# Side-chain swaps in a minibinder against shikimate kinase

The target is shikimate kinase from a Gemmatimonadaceae bacterium.

Target sequence: MPPRPAHLILIGLPGAGKTTHGRRAAKQLARPFIDLDRRIAHLASRTVPQIFREDGEEGFRLLERKATAALAIEPPSIVAPGGGWMMDASNVDLVKPGATIVWLQVTPRAAVERMGARIRQRPLLASGNPVERLNQLLLRRAERYATADAVINTEVLDWQEVVDAITALCPASADA

Starting binder sequence: SLIKKLLKLIIEGDEDSSEEVLKLYKEATKKVIYNKDISEKEKKMYIAFSYYWALTDGENYELAKKYAEELLKKYS

Predicted starting complex, target first:
């Protein structure tokens, strides 16, 4: 039976640069880039905030699992799911053992600075103090993020070094 | 181990050591990524350190020192 595709999956807080660094790494590797939240929104014909309002977090997670399962028929890609994706162990089971999961680390303050005004478009950060919200998210999620195959501190590496690191961690890049 | 060296630097230093800490952390980050002979123990220690580093928000030296002491004890 063929193994699961050798996806590279970027996890971490909102604002860690998963989309920015992932898109650049995908270009360097000549691999597809998949923004999983955009796929979920497309499949539901609704925005992510609409899905949360109408179906709740549980409904969003169901769609997220379905989008994750669909990765099994995709060519090896760089995948950027939302920050909560790692919290559902079934998502990990759907992509392993083929995938490599990489945690992009960022501090909550730096994440807020990087997101700027777009922070209000994220359901979990739309109200309240965003630095405090991200601190709370990190505290709840860090134990699961720490089970990643690798970790990249985006504050001690510059952006090109982060992209180079993602590229080096990508499985099956030796096919080139 | 480079991570143990980093932890000892934090424990023995103070807030004036922050530039040296970041330099050594960058070296350790690159070693974990690019050195194919790195042990599983060192990878686990690096991941645990990076989690604690995120919790300090990079600005609380006394908290960083406390975490470094705890990590050395755990992985000694």
């Amino acid at each position: 039976m063929p193994p699961r595709p050798a996806h590279l999956i970027l996890i971490g807080l909102p604002g860690a640069g998963k989309t920015t660094h992932g898109r650049r790494a995908a270009k360097q590797l000549a691999r597809p880039f998949i923004d999983l939240d955009r796929r979920i929104a497309h499949l539901a014909s609704r925005t992510v905030p609409q899905i949360f309002r109408e179906d709740g977090e549980e409904g969003f997670r169901l769609l997220e699992r379905k989008a994750t399962a669909a990765l099994a028929i995709e060519p090896p890609s760089i995948v950027a799911p939302g920050g909560g994706w790692m919290m559902d162990a079934s998502n990990v089971d759907l992509v392993k053992p083929g995938a490599t999961i990489v945690w992009l680390q960022v501090t909550p303050r730096a994440a807020v600075e990087r997101m700027g005004a777009r922070i209000r478009q994220r359901p979990l950060l739309a109200s309240g103090n965003p630095v405090e919200r991200l601190n709370q998210l990190l505290l709840r999620r860090a134990e699961r993020y720490a089970t990643a195959d690798a970790v990249i501190n985006t504050e001690v590496l510059d952006w090109q070094e982060v992209v180079d690191a993602i590229t080096a961690l990508c499985p099956a890049s030796a096919d080139a | 181990s480079l991570i143990k060296k980093l932890l000892k630097l934090i424990i023995e230093g103070d807030e004036d050591s922050s530039e040296e800490v970041l330099k050594l952390y960058k070296e350790a980050t690159k070693k974990v990524i690019y050195n194919k002979d790195i042990s599983e123990k060192e990878k686990k220690m690096y991941i645990a350190f990076s989690y604690y580093w995120a919790l300090t928000d990079g600005e609380n030296y006394e908290l960083a020192k406390k975490y470094a002491e705890e990590l050395l004890k755990k992985y000694s």

All structures and binding outcomes here are predicted by computation rather than measured.

## Trial 1: L22A

Binder L22, on helix 2, only grazes target V156. The alanine variant scores level with the starting design, which remains the running best. A22 grazes the same residue, suggesting that leucine's extra bulk adds little here.

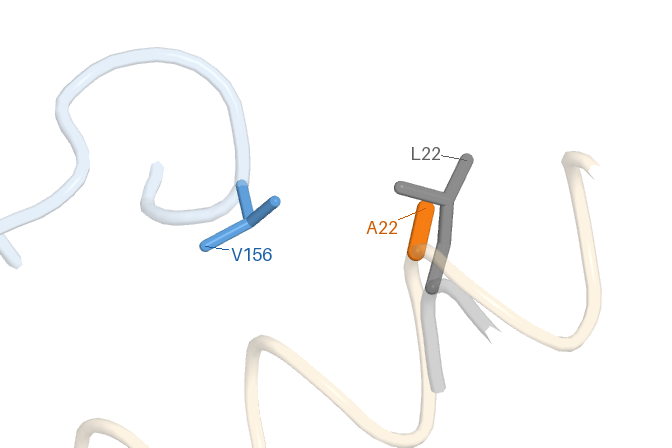
L22A beside target V156, with the old side chain gray, the new one orange and target residues blue. Throughout, dashed lines are the polar contacts of just the one model drawn; some don't hold up in repeat predictions, and the text doesn't count them.

## Trial 2: K30E+Y46F+Y51F

Binder K30 rests on target L157 and forms a salt bridge with E161. On helix 3, binder Y46 skims target V151 and N153, while Y51 lies against target W103 and A142. The variant is predicted to bind much more weakly and is dropped. Both phenylalanines pack against the target, but E30 puts a negative charge near target E161. Repulsion is a likely cause, though the swap is not tested alone.

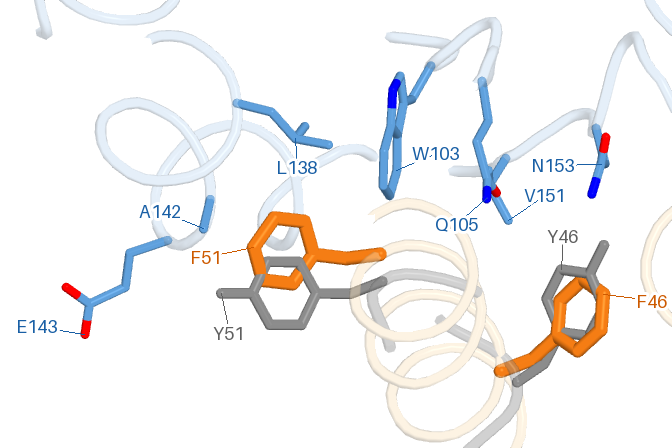
Y51F and Y46F with target W103, L138, A142 and V151.

## Trial 3: Y51E

Binder Y51 gives up the ring that meets target W103 and A142. Predicted binding is about unchanged, so the starting design stays. E51 keeps those neighbors and reaches target A146, which suggests that an aromatic ring is dispensable here.

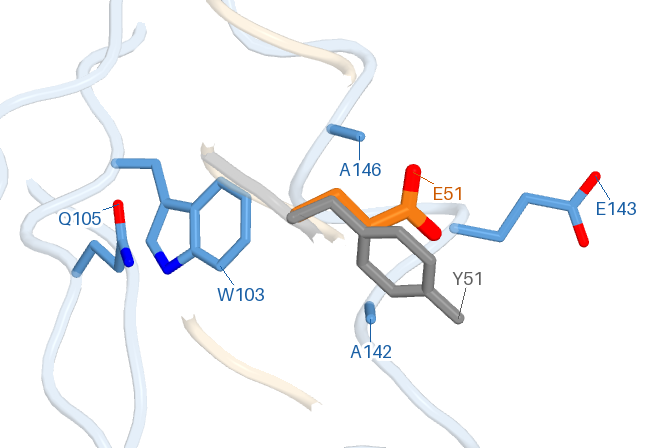
Y51E among target W103, A142, E143 and A146.

## Trial 4: Y51P+A54L

Binder Y51 contacts target W103 and A142, and binder A54 just reaches target Q105 and L138. The pair scores far below the running best. L54 packs against target W103, Q105 and L138, but binder Y25 loses its hydrogen bond to target N153. Proline may distort helix 3, or leucine may crowd the site.

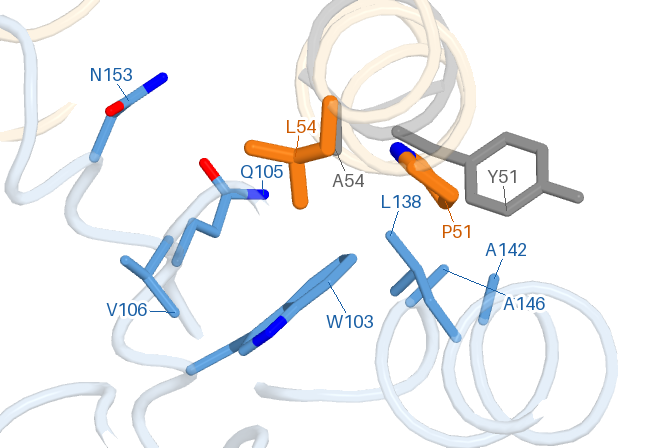
A54L and Y51P with target W103, Q105, L138 and A142.

## Trial 5: K26D

Binder K26, on helix 2, leans on target L157 and pairs with E161. Aspartate is expected to hurt badly and is not kept. The model finds no reliable placement for the binder, so new contacts cannot be read. Turning attraction to target E161 into repulsion is the probable reason.

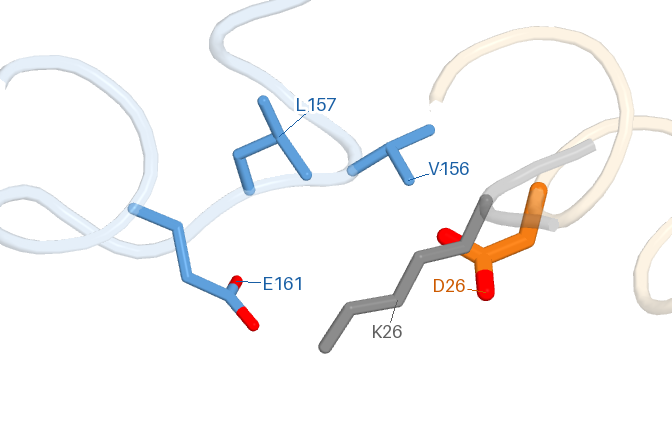
K26D near target V156, L157 and E161.

## Trial 6: Y34R+Y51I

Binder Y34 sits against target A168, and Y51 against target W103 and A142. This variant is far less likely to bind, by the model, and has no dependable bound structure. Since position 51 can do without its ring, suspicion falls on Y34R, although branched isoleucine could also fit poorly.

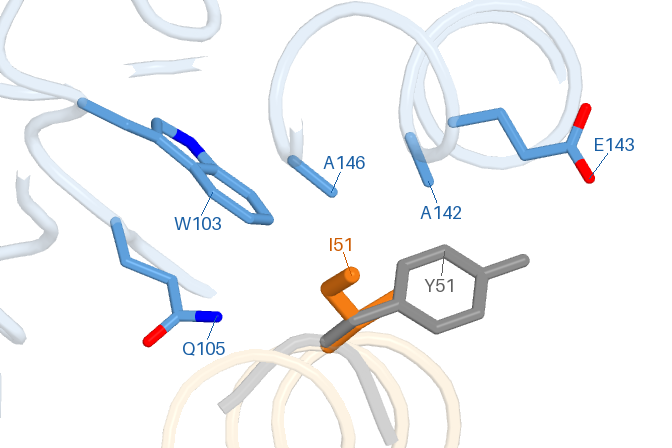
Y51I among target W103, A142 and A146.

## Trial 7: Y25F+Y51K

Binder Y25 hydrogen-bonds to target Q105 and N153 and touches V156, while Y51 covers target W103 and A142. The pair is predicted to bind more tightly and becomes the running best.

F25, lacking the hydroxyl, keeps only target V156. K51 lies along target W103, A142 and A146 and forms a salt bridge with E143. Lysine plausibly suits this patch because its carbon chain packs while its tip reaches an acid, but the swaps share the credit. Elsewhere, binder Y34 and D57 gain hydrogen bonds to the target backbone.

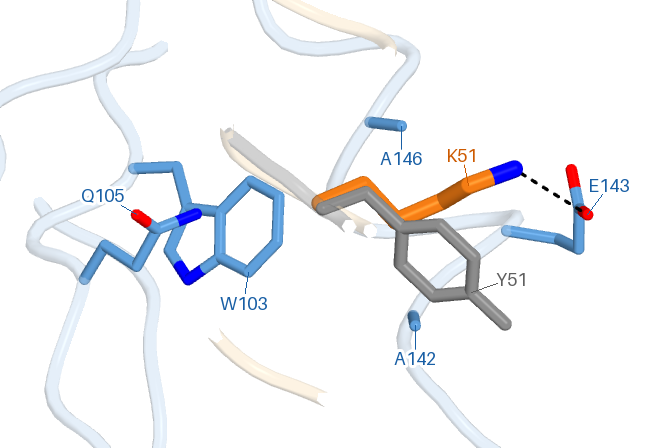
Y51K with target W103, A142, E143 and A146.

## Trial 8: Y34Q+G58Y

Binder Y34 now hydrogen-bonds to the backbone of target A165 besides touching A168, and G58, in a binder loop, brushes target T107. The swaps are predicted to destabilize the complex greatly and are discarded. No trustworthy pose emerges. Losing either tyrosine's contacts or glycine's flexibility could be responsible.

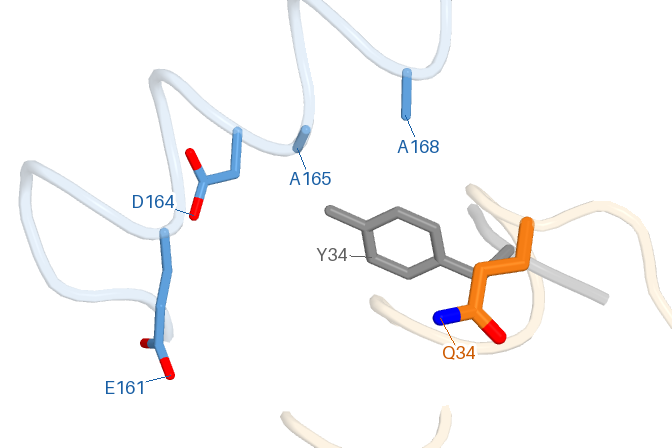
Y34Q near target D164, A165 and A168.

## Trial 9: A54V

In the running best, binder A54 rests on target Q105. Valine is expected to help and is carried forward. V54 reaches target W103 and L138 as well as Q105, and binder Y46 settles against target V151. This lone swap earns the credit, probably because a modestly larger nonpolar group fills space that alanine leaves empty.

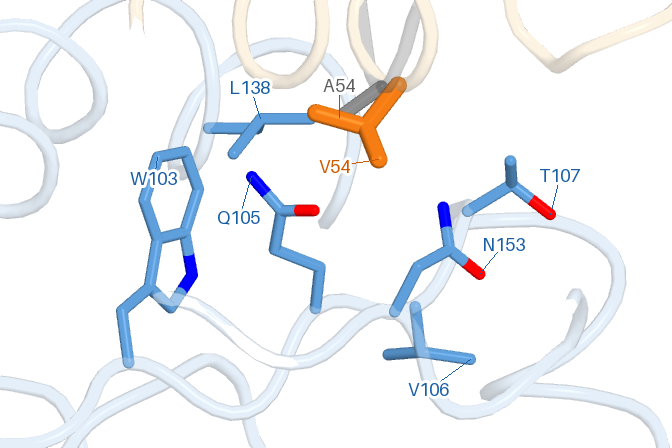
A54V among target W103, Q105 and L138.

## Trial 10: K26R+T29I+D57G

Binder K26 contacts target V156, L157 and E161, T29 touches target L157, and D57 forms a salt bridge with target R109. Together the swaps are predicted to stabilize the complex, giving a new running best.

R26 preserves the salt bridge to target E161, and I29 spans target V156 and L157. G57 gives up target R109, and binder S50 loses a hydrogen bond to target Q105, but binder Y46 gains one to the backbone of target V151. Better nonpolar packing may outweigh the losses, though no swap is isolated.

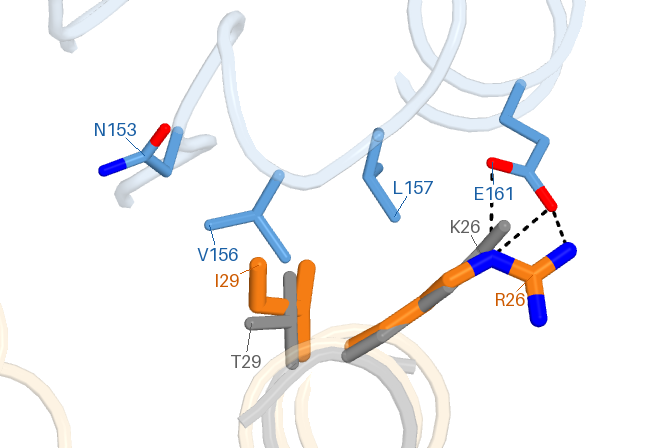
K26R and T29I with target V156, L157 and E161.

## Trial 11: Y34M+S50M+G58D

Binder Y34 engages target A165 and A168, S50 makes a backbone hydrogen bond with target Q105, and G58 skims target T107. The variant scores far below the running best. M50 adds packing on target Q105, V151 and N153, but M34 loses the hydrogen bond to target A165, and D58 approaches the like charge of target E155. Either cost might exceed any benefit from packing.

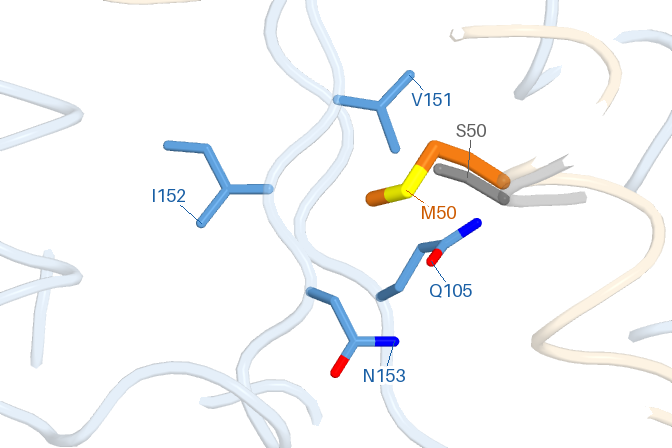
S50M beside target Q105, V151 and N153.

## Trial 12: I3V

Binder I3, on helix 1, makes no lasting contact with the target. Predicted binding hardly moves, and the swap is not kept. V3 likewise stays clear, which probably explains the indifference.

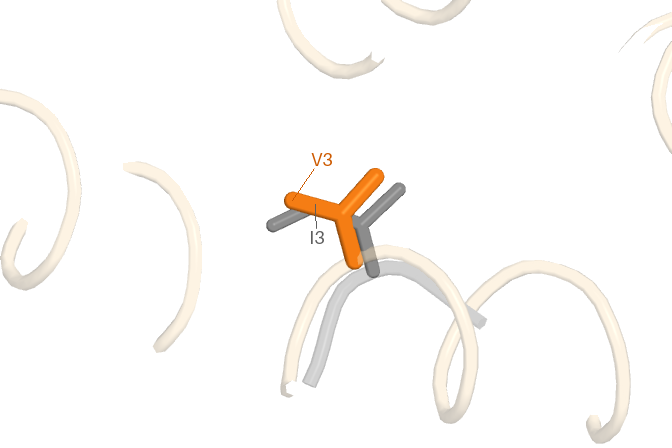
I3V, with no target residue near enough to draw.

## Trial 13: L22K+I47K

Binder L22 grazes target V156, while I47 nestles against target A146 and V151. The pair is predicted to bind more weakly and is set aside. K22 remains peripheral, and K47 trades the packing for a hydrogen bond to the backbone of target A148. That bond may be poor compensation for uncovering a nonpolar patch.

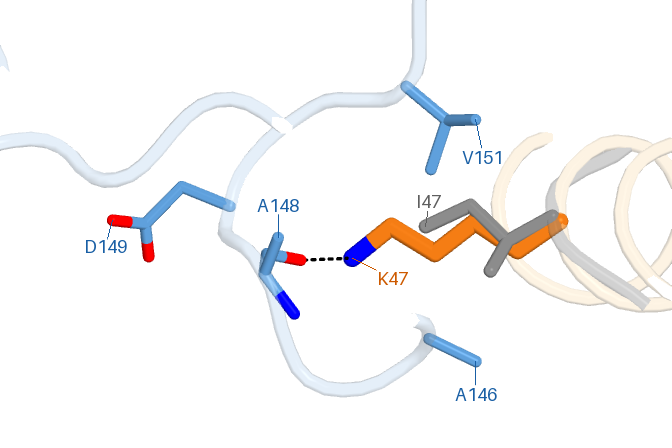
I47K with target A146, A148 and V151.

## Trial 14: R26Y+I33K+K43R

Binder R26 touches target V156 and pairs with E161, I33 sits among target I152, A165 and L169, and K43 brushes target D149. By the model, this variant is much less likely to bind, and its position on the target is uncertain. Removing a salt bridge and pushing charge into a hydrophobic patch are both plausible causes.

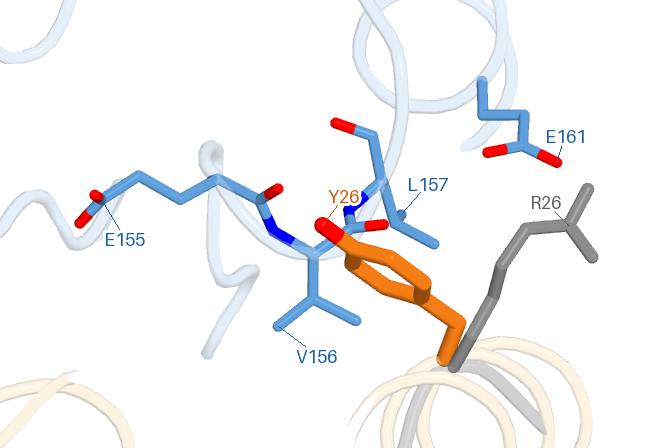
R26Y, laid onto the earlier design's pose, near target V156, L157 and E161.

## Trial 15: F25L+I29T+L55F

Binder F25 meets target V156, I29 covers target V156 and L157, and L55 lies on target L138, L139 and A142. The combination is expected to hurt severely. L25 and F55 keep the same partners, but T29 loses target V156. Binder Y46 also loses its hydrogen bond to target V151, and V54 its contact with target T107. The fit may shift across both helices, with no single swap clearly to blame.

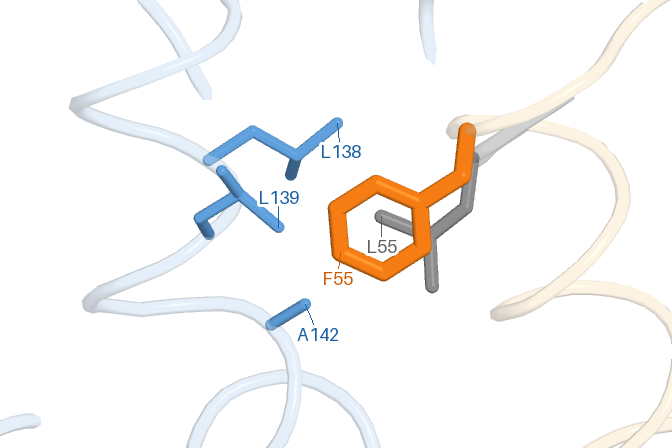
L55F beside target L138, L139 and A142.

## Trial 16: L9F

Binder L9, on helix 1, has no consistent partner on the target. The variant scores about even with the running best, which stands. F9 finds no partner either, so its ring apparently adds nothing to the interface.

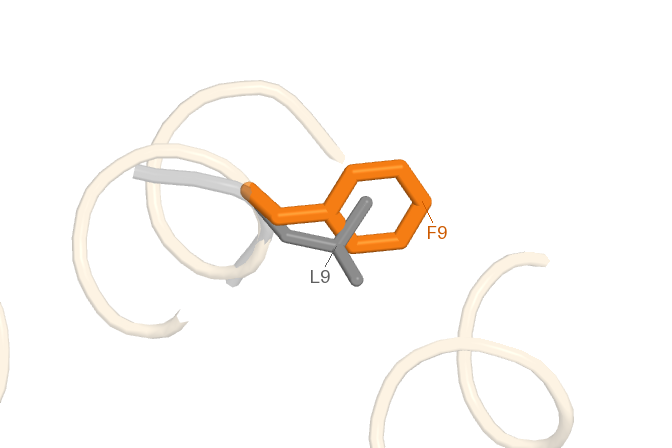
L9F, with no target residue within drawing range.

## Trial 17: L55Y

Binder L55 packs against target L138, L139 and A142. Tyrosine is predicted to destabilize the complex, so leucine stays. Y55 retains target L139 and A142 but loses L138, suggesting that a rigid ring with a polar tip fits this nonpolar surface less well.

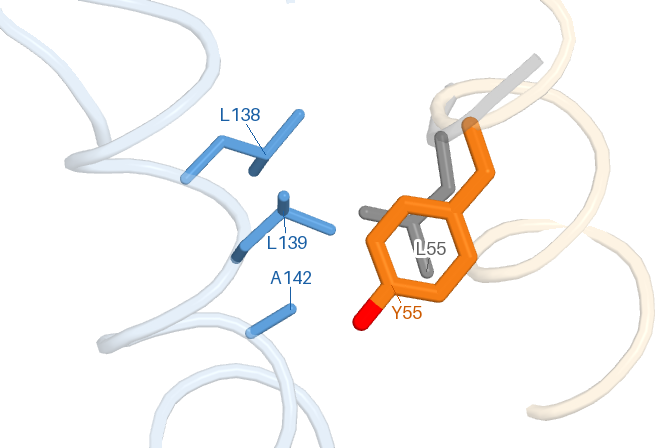
L55Y beside target L138, L139 and A142.

## The final design: Y25F+K26R+T29I+Y51K+A54V+D57G

The overall best carries the swaps from trials 7, 9 and 10. It scores far above the start, and its interface is predicted with confidence.

Final binder sequence: SLIKKLLKLIIEGDEDSSEEVLKLFREAIKKVIYNKDISEKEKKMYIAFSKYWVLTGGENYELAKKYAEELLKKYS

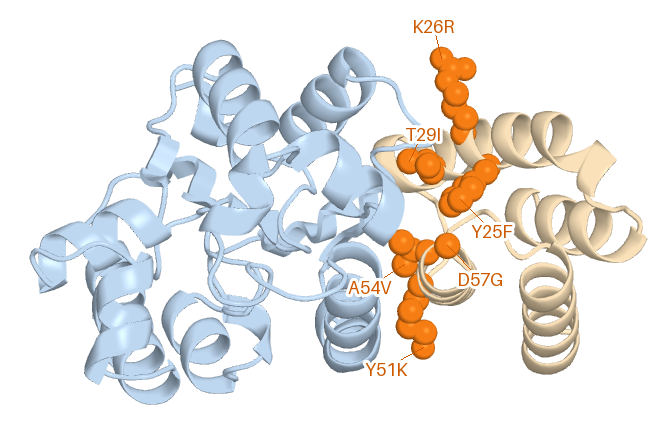
The final complex, with the target pale blue, the binder pale orange and side chains that differ from the start as orange spheres.

## What this target wants from a binder

On binder helix 2, the predictions favor positive side chains at 26 and 30 facing target E161, and hydrophobic ones at 25 and 29 over the target's V156 and L157 loop. Binder I33 covers target I152, A165 and L169, while Y34 offers both a ring and a hydrogen bond. Every variant replacing Y34 scores far lower, though each carries other swaps.

On helix 3, they favor binder Y46 and I47 against target V151, lysine at 51 reaching across target W103 toward E143, and valine at 54 and leucine at 55 beside target L138. Binder S50 and loop residue E59 add polar links to target Q105 and R109, respectively.

The predictions argue against acids near target E161 and tyrosine at binder position 55. Less certainly, since the evidence comes from combined swaps, they disfavor charge at binder positions 33 and 47, proline within helix 3, and replacing G58.